# Changes to a nanobody against a Turicibacter DUF5348 protein

The target is a DUF5348 domain-containing protein from Turicibacter.

Target sequence: MLTLRYNPASERYDCYDNGEYVSTLTCGTRFNLYADDEDIFVAGRIEHHNVNGYYFICHEGYVTYLYSEMQGTLS

Starting nanobody, numbered sequentially along the chain: QVQLQESGGGLVQAGGSLRLSCAASGRLGKNTILGWYRQAPGKERELVATISMINVKNYADSVRGRFTIARDNAKNTVYLQMNSLNPEDTAVYYCNALIMILSRNYDEDYWGQGTQVTVSS

The two are predicted to dock like this:
């Protein structure tokens, strides 16, 4: 399970696995976002909103901005 | 057009709990983020919690583990369960609907009128 962390220097979100850096999310990166109350993963991708930054969008068109401490997996 | 109506605020002793509700009227699309913000006297409005239409949640560090955001799809309502309240949680709490207009690179914000939460020591 990866945890997202915002990096102010790059203005991007980095993926960490148990505190170890794994990768940095870029536009088009496929990502499975963890919805903890539902205990499910939602498949989608990372995109960028010019004014408000990086967001997640799933196949059905649901969206959310990214935040530090979000969890998920790379596809 | 989204209209928001909060309820559930009031006076509570430290250590107590309150549950805020926010009923939304109008259509909530897939591009909607619902949330709670708060503003204490002399301070800026700050994020408390948000929830997406796929129930992905975000919390401010100051409330993580004590507050829980949830929504009821059928009732078009978002809730904030506030536990282990302390006097620093005293504020006006505002419901928010953020509509992400991706095609035009901007967001629309809709706000409730706020509900007062007061935590006595």
């Amino acid at each position: 399970m990866l945890t997202l962390r915002y990096n102010p220097a790059s203005e991007r979100y980095d993926c960490y696995d148990n505190g170890e850096y794994v990768s940095t999310l870029t536009c088009g990166t496929r990502f499975n976002l963890y919805a903890d109350d539902e205990d499910i993963f939602v498949a989608g991708r990372i995109e960028h909103h010019n004014v408000n930054g990086y967001y997640f969008i799933c196949h059905e068109g649901y969206v959310t901005y990214l935040y530090s401490e979000m969890q998920g997996t790379l596809s | 057009q989204v209209q928001l109506q909060e309820s559930g605020g009031g006076l509570v002793q430290a250590g107590g709990s309150l549950r805020l509700s926010c009923a939304a009227s109008g259509r909530l699309g897939k591009n909607t983020i619902l949330g709670w913000y708060r503003q204490a006297p002399g301070k800026e409005r700050e994020l408390v919690a948000t929830i997406s239409m796929i129930n992905v949640k975000n919390y401010a560090d100051s409330v993580r583990g004590r507050f829980t955001i949830a929504r009821d799809n059928a009732k078009n309502t978002v809730y904030l369960q506030m536990n282990s309240l302390n006097p620093e949680d005293t504020a006006v709490y505002y419901c928010n609907a953020l509509i992400m207009i991706l095609s035009r690179n901007y967001d629309e914000d809709y706000w409730g009128q706020g509900t007062q939460v007061t935590v006595s020591s």

All structures and binding effects described here come from computation, and none is an experimental measurement.

Round 1. M53I+L102R+D107H changes the starting nanobody, the first incumbent, whose Met53 rests on target Tyr62, Leu102 rests on target Tyr55, and Asp107 hydrogen-bonds to target Asn52 and Tyr65. By the model, the variant is far less likely to bind. It has no reliable placement, so contacts cannot show which change is responsible.

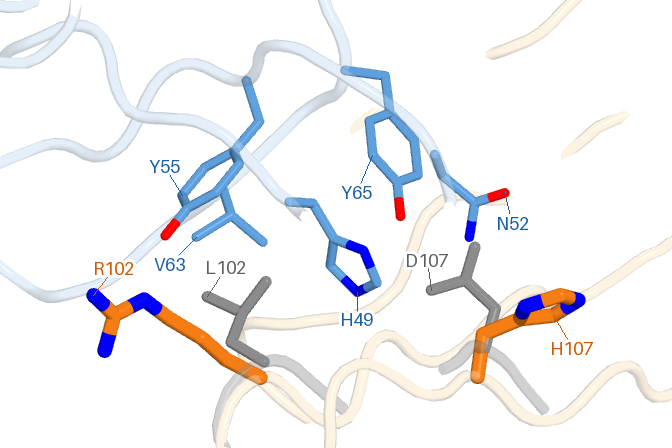
D107H+L102R laid onto the earlier design's pose, with old side chains gray, new ones orange, and target residues including Asn52, Tyr55 and Tyr65 blue. Throughout, dashed lines are the polar contacts of just the one model drawn; the text counts only contacts that most of the models share.

Round 2. N58I+L102M replaces CDR2 Asn58, which lies against target Tyr67, and CDR3 Leu102, against target Tyr55. Predicted affinity is lower. Both contacts survive, while Ile58 also reaches target Met70 and Met102 reaches target Val63, so the contacts do not explain the decline.

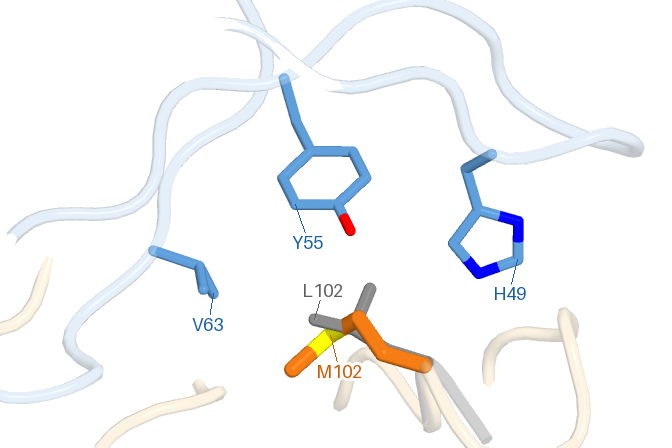
L102M beside target His49, Tyr55 and Val63.

Round 3. M53Y+D107R alters the methionine on target Tyr62 and the aspartate bonded to target Asn52 and Tyr65. The calculation strongly disfavors the pair. No dependable complex emerges. Crowding by the larger side chains or the charge reversal could be responsible.

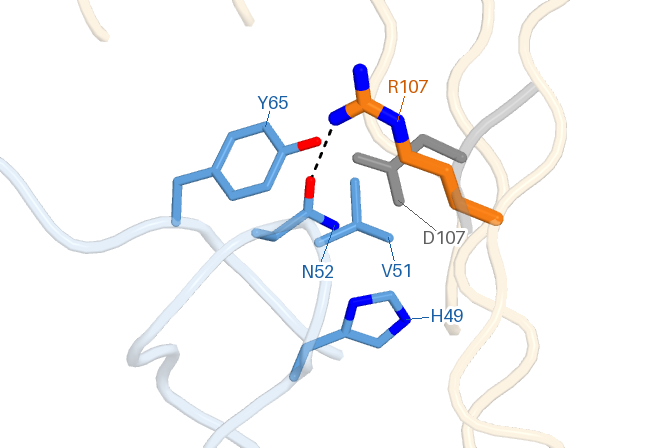
D107R with target His49, Val51, Asn52 and Tyr65.

Round 4. K30I+N58V changes CDR1 Lys30, which hydrogen-bonds to the target's Glu60 backbone and lies along its Gly61 and Tyr62, together with Asn58, beside target Tyr67. This is predicted to impair binding. Ile30 keeps the packing but cannot make the hydrogen bond, and Val58 adds target Met70. The lost bond may matter, as may putting a branched hydrophobic residue at 58, a feature shared with round 2.

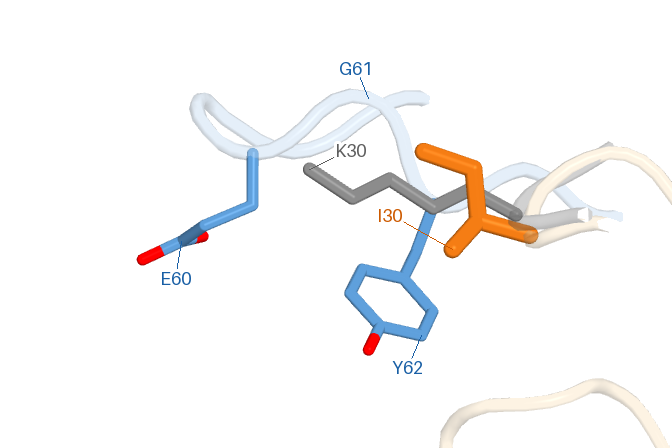
K30I near target Glu60, Gly61 and Tyr62.

Round 5. In I33V+M100Y+I101E, the nanobody gives up Ile33, on target Thr64; Met100, among target Tyr55, Val63, Thr64 and Tyr65; and Ile101, which only grazes target His49. Predicted affinity is much lower. The model cannot settle on a binding mode. A rigid ring may fit poorly where flexible methionine sits, but no change is isolated.

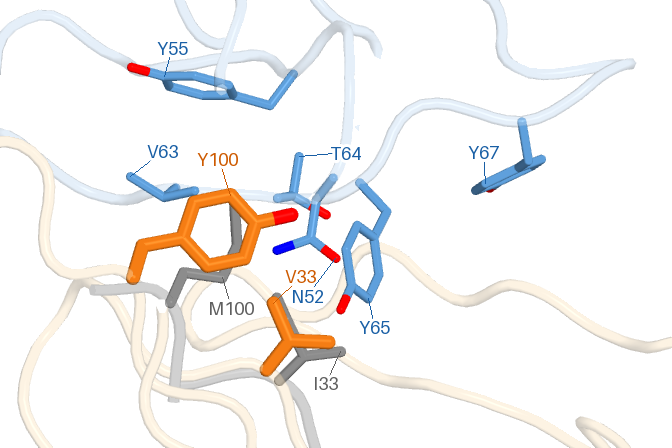
M100Y+I33V with target Tyr55, Val63, Thr64 and Tyr65.

Round 6. N105S shortens CDR3 Asn105, which leans on target Asn50. The change is predicted to be neutral, and the incumbent stays. Ser105 only brushes target His49, Asn50 and Val51, suggesting that the asparagine's contact contributes little.

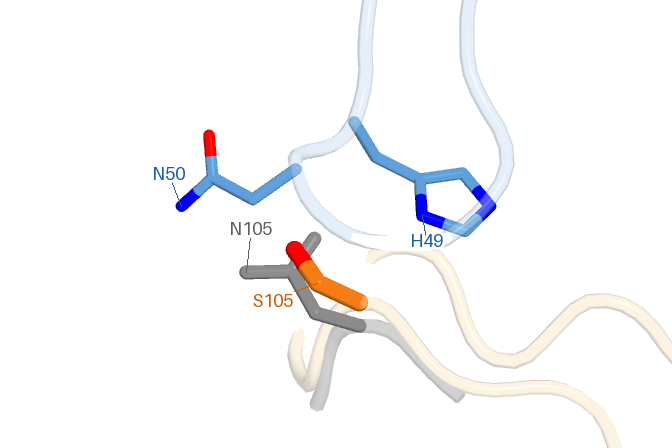
N105S beside target His49 and Asn50.

Round 7. N31F+K57Y puts aromatic rings in place of Asn31, in marginal contact with target Val63, and Lys57, salt-bridged to target Asp37. The combination is predicted to be strongly deleterious. No trustworthy pose is found. Losing the charge pair is a plausible cause, though bulk at 31 could contribute.

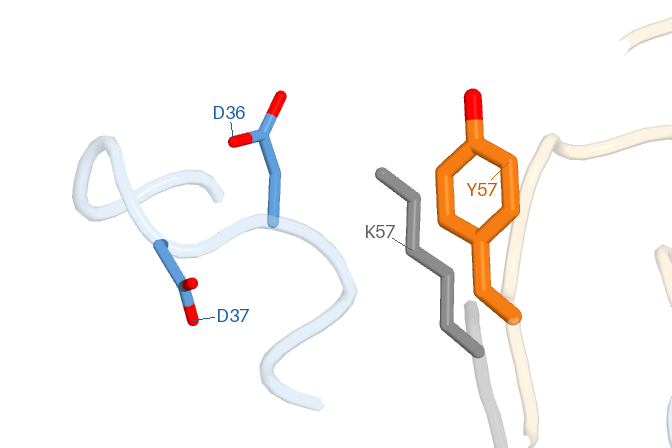
K57Y near target Asp36 and Asp37.

Round 8. L98E+M100K+L102F changes CDR3's hydrophobic face: Leu98 on target Tyr65, Met100 on target Tyr55 and Val63 through Tyr65, and Leu102 on target Tyr55. The model rates the variant less likely to bind. Glu98 hydrogen-bonds to target Tyr65, Lys100 bonds to target Asn52 and Tyr65, and Phe102 spans target His49, Tyr55 and Val63. However, binder Asp107 loses target Tyr65, and the new polar bonds may not repay the cost of burying charges and giving up methionine's packing.

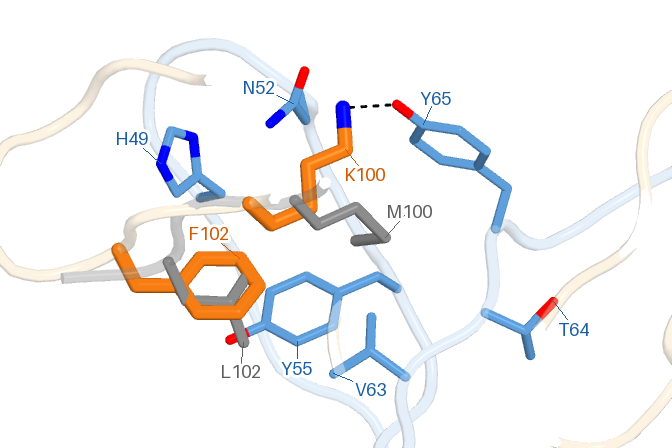
M100K+L102F with target His49, Asn52, Tyr55, Val63 and Tyr65.

Round 9. M53I+I54Y+D107W replaces Met53, on target Tyr62; Ile54, among target Val42, Phe56 and Tyr62; and Asp107, bonded to target Asn52 and Tyr65. Together they are predicted to impair binding severely. The complex is too uncertain to interpret. As in rounds 1 and 3, positions 53 and 107 change together, leaving their effects entangled.

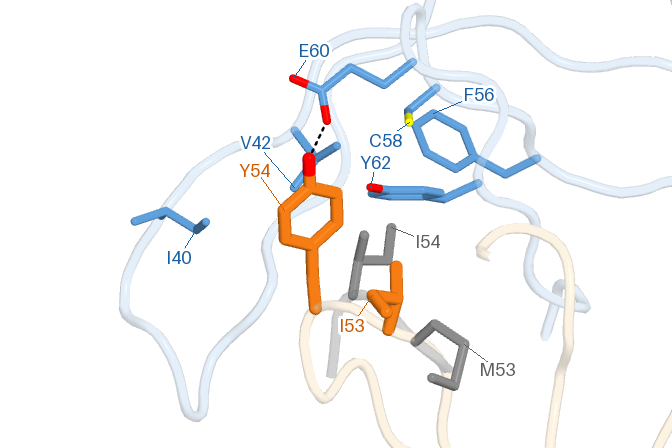
I54Y+M53I near target Val42, Phe56 and Tyr62.

Round 10. K57T+N105D alters the lysine paired with target Asp37 and the asparagine against target Asn50. The pair is disfavored by the calculation. Thr57 and Asp105 each hydrogen-bond to the same partner as their predecessors touch, but the salt bridge is gone and binder Asp107 leaves target Tyr65. A neutral hydroxyl is probably a poor substitute for positive charge beside the target's aspartate.

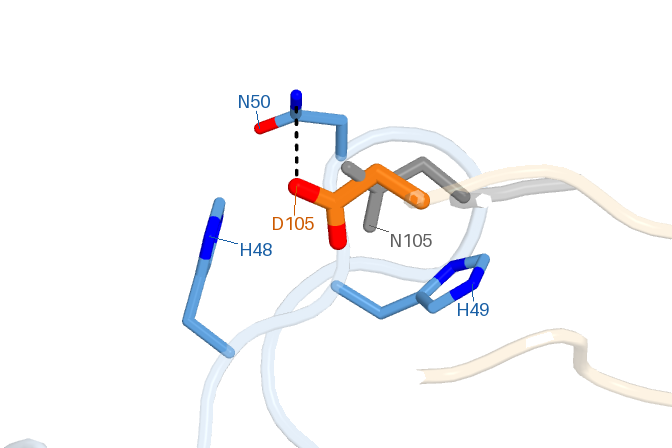
N105D beside target His48, His49 and Asn50.

Round 11. L98N+N105Q replaces the leucine against target Tyr65 and lengthens the asparagine against target Asn50. Predicted affinity is higher, and this becomes the incumbent. Asn98 hydrogen-bonds to target Tyr65, and Gln105 bonds to the backbone of target Asn50. Nearby, binder Ile33 gains target Tyr65, Ser52 and Val56 meet target Thr64, Val56 leaves target Leu33, and Asp107 loses its hydrogen bonds. Neutral amides may suit these polar partners because they bond without burying a charge, though neither change can be credited alone.

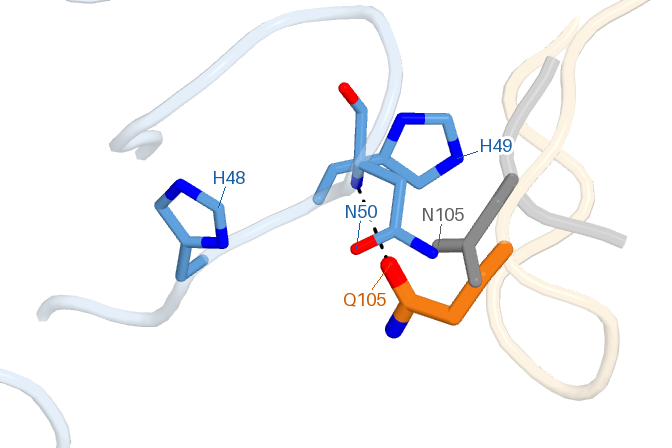
N105Q beside target His48, His49 and Asn50.

Round 12. D107W replaces the binder's Asp107, which now sits against target Val51. The change is predicted to be strongly deleterious. Trp107 spreads over target His49, Asn52, Tyr55, Val63 and Tyr65, while binder Met100 loses target His49 and Asn52. The ring may compete for methionine's surface. Every replacement tried at 107 is larger and lacks the negative charge, so either property could matter.

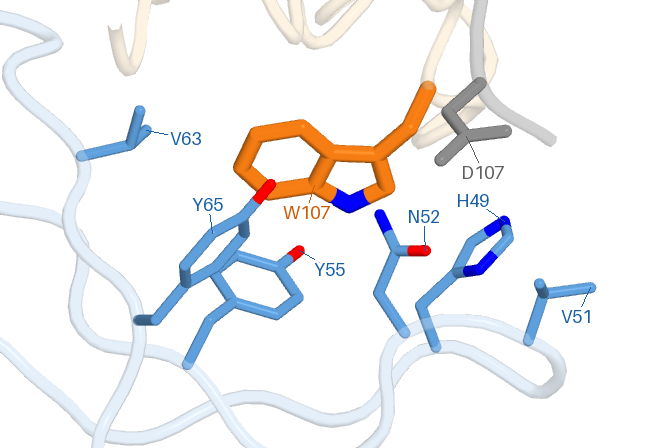
D107W with target His49, Val51, Asn52, Tyr55 and Tyr65.

Round 13. V56A trims CDR2 Val56, which touches target Thr64. By the model, this nanobody is less likely to bind. Ala56 retains that contact, but the smaller side chain probably buries less nonpolar surface.

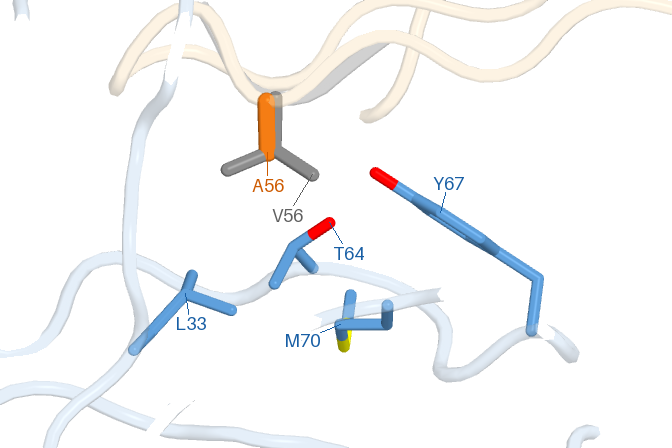
V56A near target Leu33, Thr64, Tyr67 and Met70.

Round 14. V56F enlarges the same valine beside target Thr64. The calculation favors the change, which is carried forward. Binder Phe56 keeps target Thr64 and extends to target Leu33, Tyr34, Ala35, Val42 and Met70. Taken with the alanine result, this suggests a largely hydrophobic pocket that valine only partly fills.

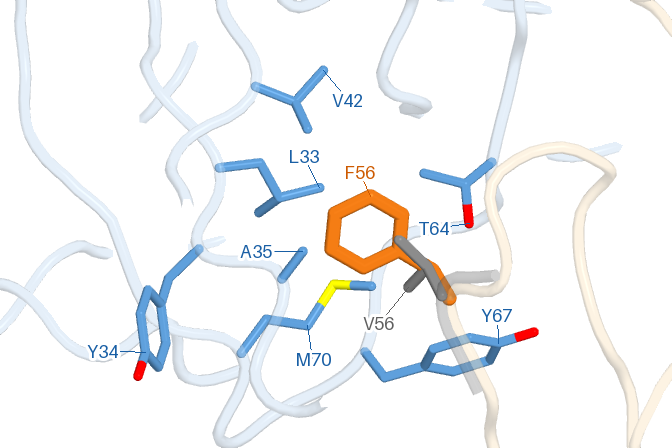
V56F near target Leu33, Tyr34, Ala35, Val42, Thr64 and Met70.

Round 15. R104T+Y106E+D109N changes CDR3 Arg104 and Asp109, neither in consistent contact with the target, and Tyr106, whose backbone hydrogen-bonds to target His49. The set is predicted to improve binding and joins the incumbent. Glu106 keeps the backbone bond, and Thr104 and Asn109 still make no lasting contact. Binder Gln105 trades a bond to the target's His48 backbone, acquired in round 14, for packing against target His49. These contacts do not clearly explain the gain; loop shape or charge may contribute.

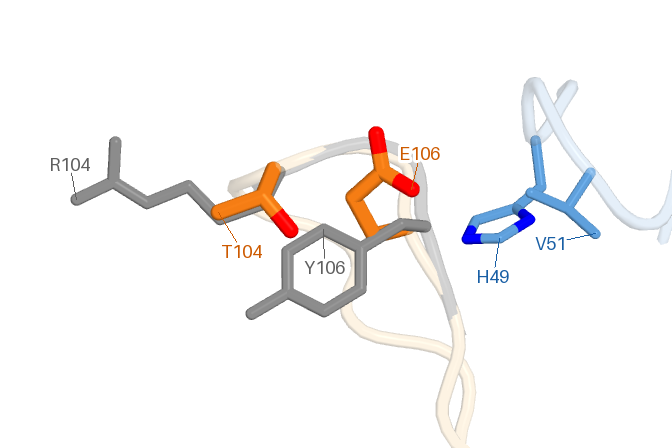
Y106E+R104T with target His49 and Val51.

Round 16. I54V+K57I+Q105Y replaces Ile54, on target Tyr62; Lys57, salt-bridged to target Asp37 and bonded through its backbone to target Tyr67; and Gln105, which lies against target His49 and bonds to the target's Asn50 backbone. Predicted affinity is far lower. Val54 and Tyr105 keep their packing and Ile57 keeps the backbone bond, but the salt bridge and glutamine's hydrogen bond disappear. Those polar losses are the likeliest explanation, although their shares are unknown.

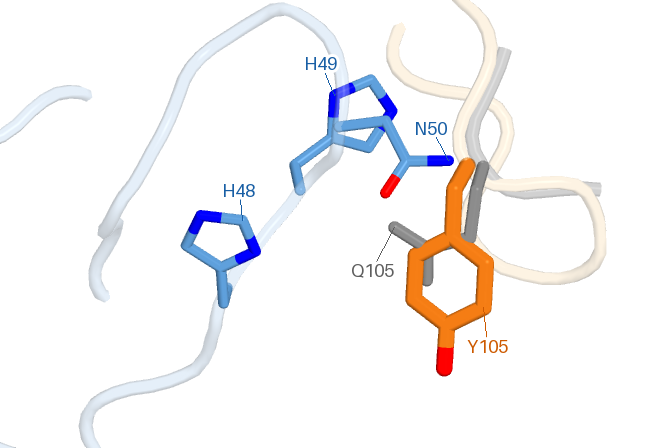
Q105Y beside target His48, His49 and Asn50.

The best design is the round 15 incumbent, carrying V56F+L98N+R104T+N105Q+Y106E+D109N. Its predicted affinity is far higher than the starting nanobody's, and its interface is modelled with confidence.

Final sequence: QVQLQESGGGLVQAGGSLRLSCAASGRLGKNTILGWYRQAPGKERELVATISMINFKNYADSVRGRFTIARDNAKNTVYLQMNSLNPEDTAVYYCNANIMILSTQEDENYWGQGTQVTVSS

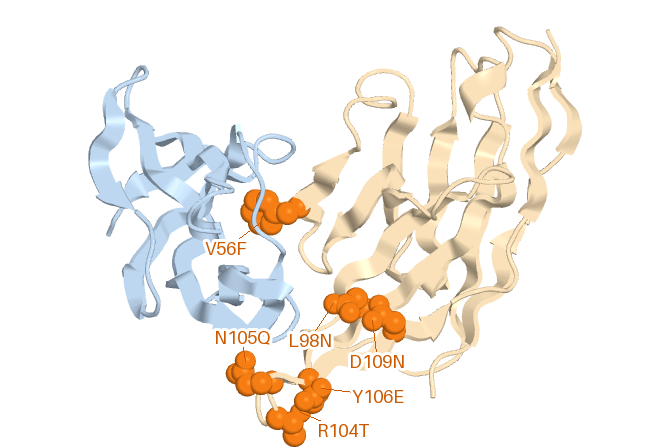
The whole final complex, with the target pale blue, the binder pale orange, and side chains that differ from the start as orange spheres.

The predictions favor a binder that covers the target's strands with hydrophobic side chains and meets the adjoining loops with polar ones. The clearest preference is for a large nonpolar residue, phenylalanine, at binder position 56, facing target Leu33, Val42 and Met70. The rest of the nonpolar cover comes from Ile33 on target Val63 through Tyr65, Met53 and Ile54 on target Tyr62, and Met100 and Leu102 around target Tyr55.

Around that core, the favored design has Lys57 paired with target Asp37, Lys30 bonded to the target's Glu60 backbone, and neutral amides at 98 and 105 for target Tyr65 and Asn50. Support for these residues comes from combined changes and is less certain.

The calculations argue against bulk in place of binder Asp107 and against shrinking position 56. More tentatively, they disfavor removing either lysine, putting branched hydrophobic residues at 58, and replacing Met100 with tyrosine or lysine. Added contacts alone are a poor guide, since several variants touch more of the target yet have lower predicted affinity.